# Editing a nanobody against an archaeal phosphoribosyltransferase domain-containing protein

The target is a phosphoribosyltransferase domain-containing protein from Archaea.

Target sequence: MRSLEELSKKALELKDKGMSTYEIADELKVQADTVVWLLLHKKDAGQKPKDAYDVYVNWNPIGSSVRRLTLVGRAMADTVREAVESGSMEEPEVVAGIEGGAMALGLIVARSLGKPMASVRPQRLGEKKVAGAINPSFSHVEGKKVLIVDTILRMGETIRAAIETLEAVKAKPVGVTVLANKSGKESIEGIPLRSLVELLPVATQ

Starting nanobody, numbered sequentially: QVQLVESGGALVQPGGSLRLSCAASGFTISNVLVRWYRQAPGKEREWVAGMVGKAGTTSYEDSVKGRFTISRDDARNTVYLQMNSLKPEDTAVYYCNVNVDELYWGQGTQVTVSS

All structures and effects come from computing and comparing predicted interfaces, and none is measured.

## Variant 1: A55Y and N99W

In silico, the affinity of the A55Y and N99W variant falls far below that of the starting design. Originally, A55 in CDR2 only grazes target G87, while N99 in CDR3 hydrogen-bonds to the backbone of target A171 and rests against K172. The variant has no reliable pose. Tryptophan may sacrifice that bond and crowd the loop, but its effect cannot be separated from the tyrosine's. The starting nanobody remains the working design.

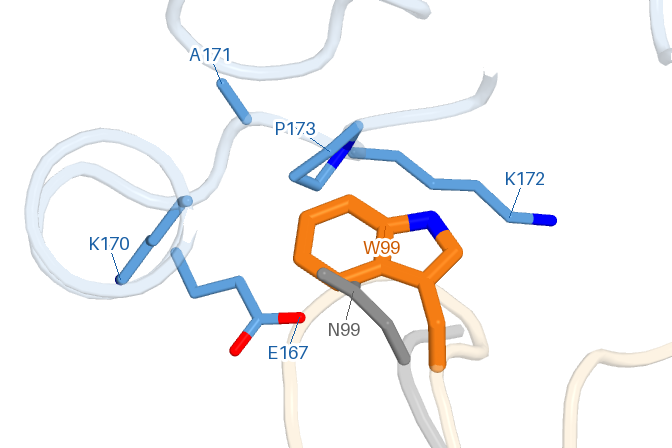
N99W, with the old side chain in gray, the new one in orange, and target E167 and K170 to P173 in blue. Each close-up shows one of several predicted models, with close polar atoms joined by dashes; some don't hold up in repeat predictions, and the text doesn't count them.

## Variant 2: V52D

The V52D edit seems to help predicted binding. In CDR2, valine lies against target P192, whereas aspartate only brushes target S88. Giving up a nonpolar contact for so light a touch does not explain the gain. V52D enters the working design.

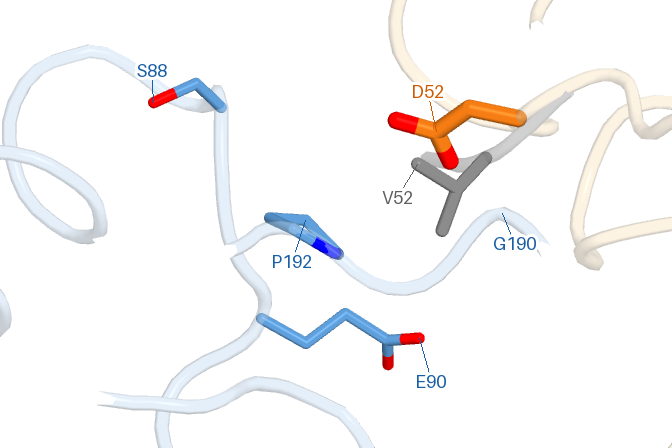
V52D with target S88, E90, G190 and P192.

## Variant 3: S59V

Evaluated for its effect on predicted binding, S59V is strongly unfavorable. S59 in CDR2, which hydrogen-bonds to target S187 in the starting design, only skims target S187 and G190 in the working design. With valine, the binder cannot be placed with confidence. A branched side chain without a hydroxyl may fit poorly beside this loop, and serine stays.

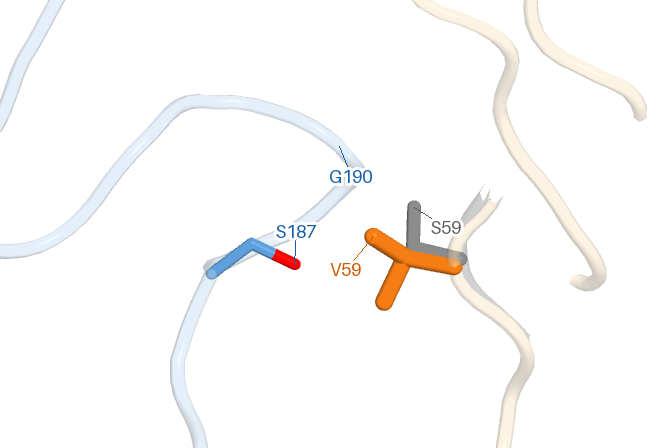
S59V laid onto the earlier pose, beside target S187 and G190.

## Variant 4: S59W and D101S

For S59W with D101S, the computed verdict is detrimental. Tryptophan replaces serine's light touch with packing against target E186, S187 and G190. In CDR3, position 101 barely reaches target K170 as either aspartate or serine. The variant thus gains contact yet fares worse, and either edit could be responsible. Neither is kept.

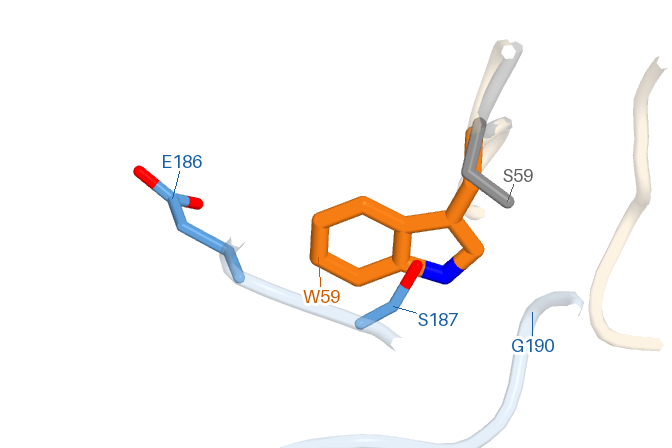
S59W with target E186, S187 and G190.

## Variant 5: S59A and L103W

Carrying S59A and L103W, the binder is predicted to bind far more weakly than the working design. Beforehand, S59 sits at the edge of target S187 and G190, and L103 in CDR3 leans on E167 in a target helix. No dependable pose remains afterward. Tryptophan may be too bulky beside the helix, though losing the serine hydroxyl could also matter. Both edits are dropped.

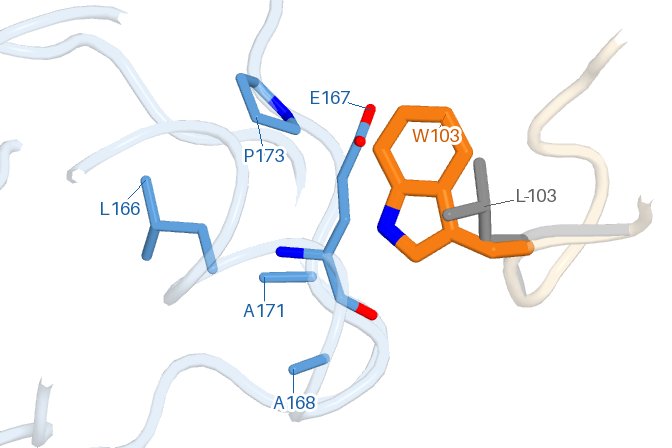
L103W laid onto the earlier pose, with target L166, E167, A168, A171 and P173.

## Variant 6: D52N and K54R

With D52N and K54R, modelled affinity declines sharply. In the working design, these CDR2 residues make only glancing contacts, D52 with target S88 and K54 with target G87 and M89. One edit removes a negative charge and the other enlarges a positive side chain, but the variant's pose is too uncertain to reveal a cause. The working design is unchanged.

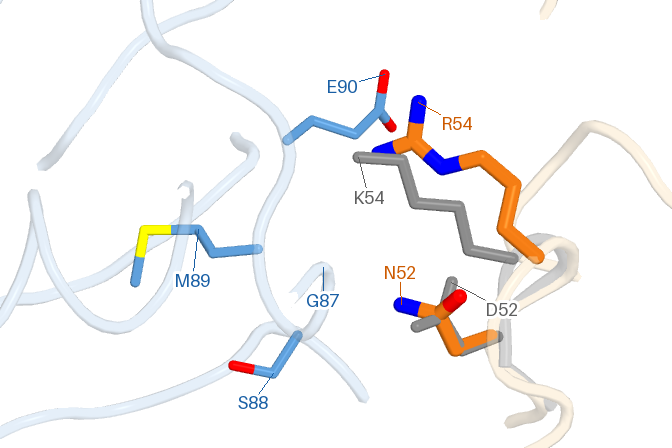
K54R and D52N laid onto the earlier pose, near target G87 to E90.

## Variant 7: V32Y and A55L

Together, V32Y and A55L appear to help predicted binding. Position 32 in CDR1 has no lasting target contact before or after. A55 also has none in the working design, but leucine settles against target S88, M89 and P192. Methionine and proline offer nonpolar surface that suits leucine, so this packing plausibly contributes, although an indirect effect of Y32 is possible. Both edits are carried forward.

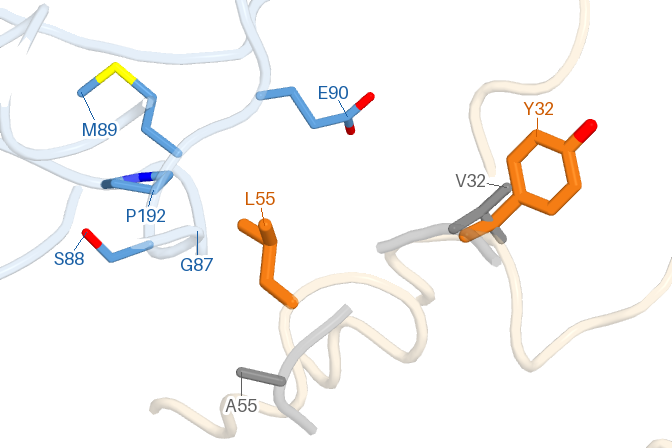
A55L and V32Y, with target G87 to E90 and P192.

## Variant 8: L55P

Assessed for its effect on binding, L55P is predicted to be unfavorable. Leucine's packing against target S88, M89 and P192 disappears, and proline forms no stable contact in its place. Binder D52 also ceases to lie near target E90, but any relief of their charge repulsion seems insufficient to compensate. The result supports a role for the leucine, though proline may also distort CDR2. L55 stays.

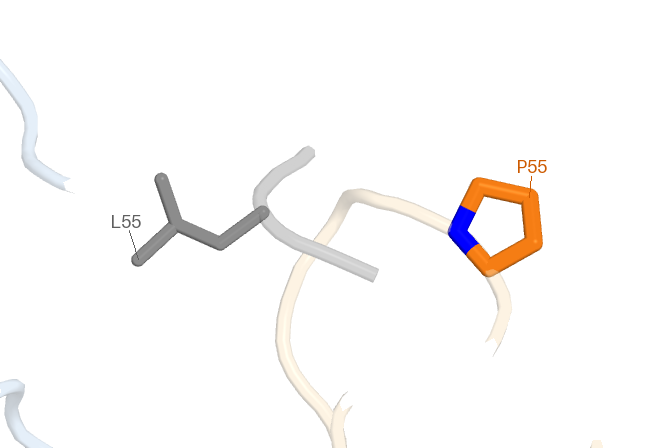
L55P, with the old binder laid onto the new pose and no target residue close enough to draw.

## Variant 9: L55A and L103G

The computed verdict on L55A with L103G is severely detrimental. The edits trim two binder leucines, one covering target S88, M89 and P192 and the other meeting target E167, and leave no convincing pose. Earlier designs hold a pose with A55, which casts suspicion on glycine at 103, but this variant does not isolate it. Both leucines are retained.

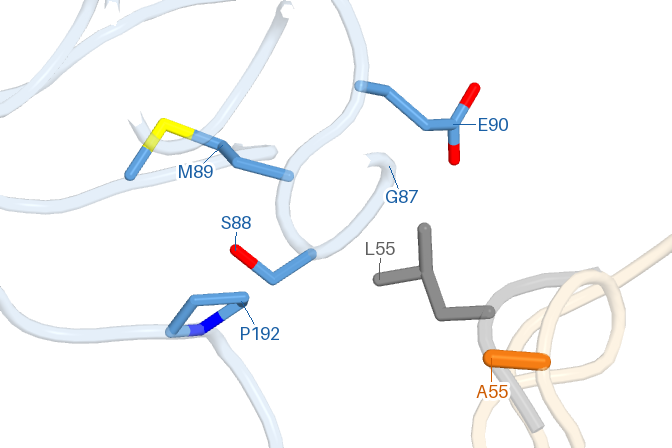
L55A laid onto the earlier pose, with target G87 to E90 and P192.

## Variant 10: L103I

With L103I, the binder is greatly impaired in predicted binding. Isoleucine still rests against target E167, but binder L55 loses its contact with target M89. Moving the side chain's branch nearer the backbone may shift how the whole nanobody sits, which would explain why so conservative an edit is costly. It is not kept.

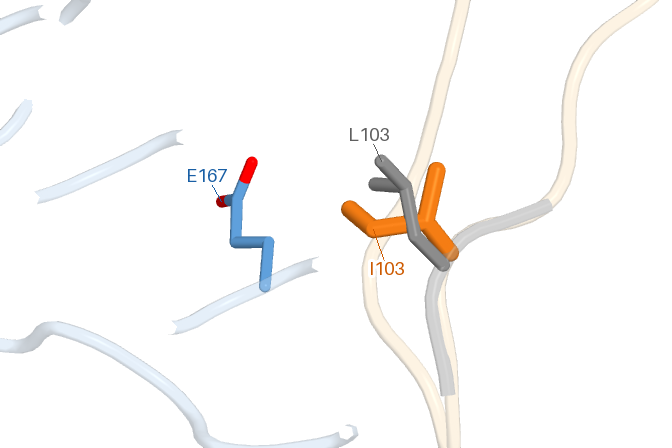
L103I beside target E167.

## Variant 11: I29V and T58I

In silico, the I29V and T58I variant improves in affinity over the working design. Neither position 29 in CDR1 nor position 58 in CDR2 touches the target consistently, before or after. The contacts therefore offer no explanation, although an effect on loop shape is conceivable. Both edits join the working design.

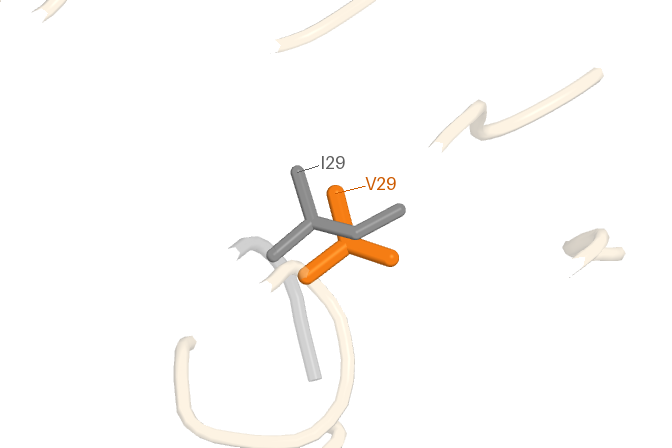
I29V, with no target residue near enough to be shown.

## Variant 12: K54R and E102D

The K54R and E102D edits seem to hurt predicted binding. Binder K54 now packs against target E90 and forms a salt bridge with it, and arginine preserves both interactions. In CDR3, D102 keeps the packing that E102 has with target K170 but loses the salt bridge. Aspartate's shorter reach is a likely cause, though the edits are not separated here. Both are discarded.

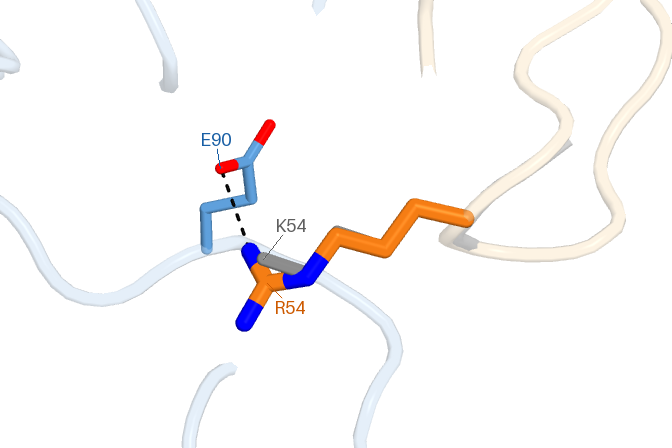
K54R beside target E90.

## Variant 13: L103F

When L103F is evaluated for binding, the prediction is strongly unfavorable. Phenylalanine meets target E167 as leucine does, while binder D52 no longer sits close to target E90. Separating like charges should not itself hurt, so the change may instead signal that the larger ring displaces the binder. The working design keeps leucine.

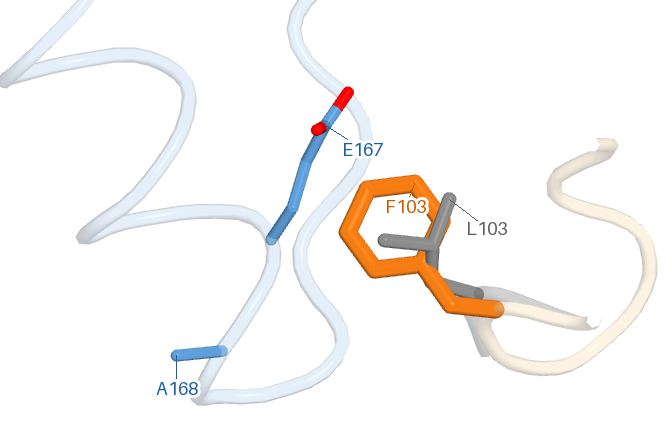
L103F with target E167 and A168.

## Variant 14: R35Y

For R35Y, the modelled verdict is highly detrimental. R35 in CDR1 forms salt bridges with target E167 and E189, linking a helix to a loop. With tyrosine, no trustworthy pose emerges. A neutral ring cannot balance two carboxylates, which probably accounts for the loss. Arginine stays.

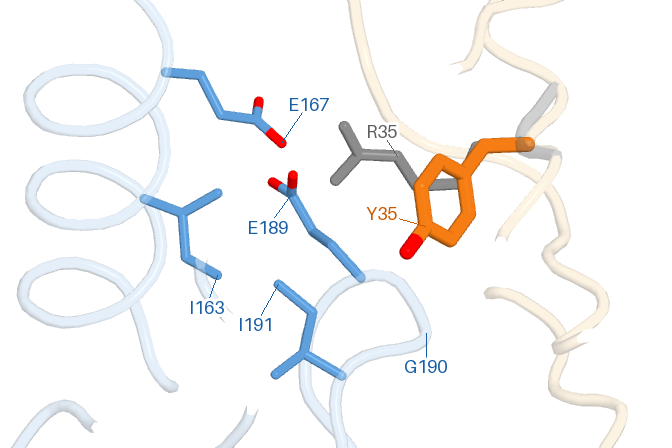
R35Y laid onto the earlier pose, with target I163, E167, E189, G190 and I191.

## Variant 15: L103Y

Carrying L103Y, the binder is expected to bind far less well than the working design. Tyrosine keeps the packing against target E167 and adds a hydrogen bond to it, while binder R35 gains one to the backbone of target E189. However, binder L33 leaves target G190, and binder N99 loses its bond to the backbone of target A171. As with isoleucine and phenylalanine, the local contact survives while others change, suggesting that position 103 helps set the overall fit. The edit is dropped.

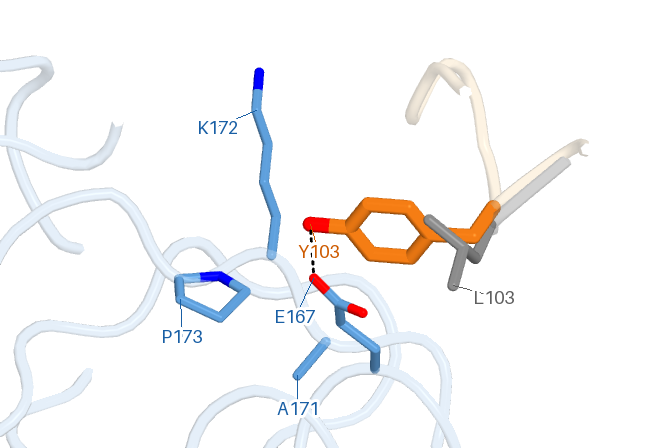
L103Y with target E167, A171, K172 and P173.

## The final design and what the target wants

The best design carries I29V, V32Y, V52D, A55L and T58I. It has a confidently modelled interface and is predicted to bind far better than the starting nanobody.

Final sequence: QVQLVESGGALVQPGGSLRLSCAASGFTVSNYLVRWYRQAPGKEREWVAGMDGKLGTISYEDSVKGRFTISRDDARNTVYLQMNSLKPEDTAVYYCNVNVDELYWGQGTQVTVSS

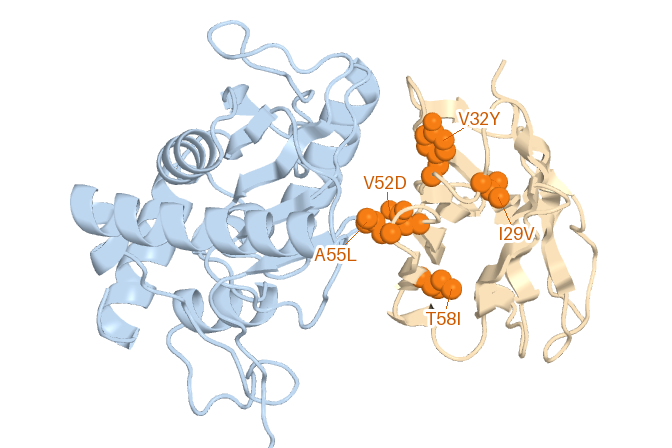
The final complex, with the target in pale blue, the binder in pale orange and side chains that differ from the start as orange spheres.

The predictions favor a binder that matches the target's charges. Arginine at 35 bridges target E167 and E189, lysine at 54 pairs with target E90, and glutamate at 102 reaches target K170. Around them, binder N99 bonds to the backbone of target A171, and binder L33 rests on target G190. In the framework, Y37 and W47 meet target E189 and D62 pairs with target K185, although these three, like L33, are untested by edits.

Two binder leucines are also favored, L55 against target S88, M89 and P192, and L103 against target E167. Serine is preferred at 59, as is aspartate over valine at 52 despite the nearby target E90. Binder V29, Y32 and I58 come from favorable pairs, and their individual value is unknown.

The predictions argue against tyrosine at 35, proline at 55, valine at 59, and isoleucine or aromatic rings at 103. Paired edits also suggest caution about enlarging N99 or shortening E102. Overall, they favor side chains that add contact while leaving the rest of the interface in place.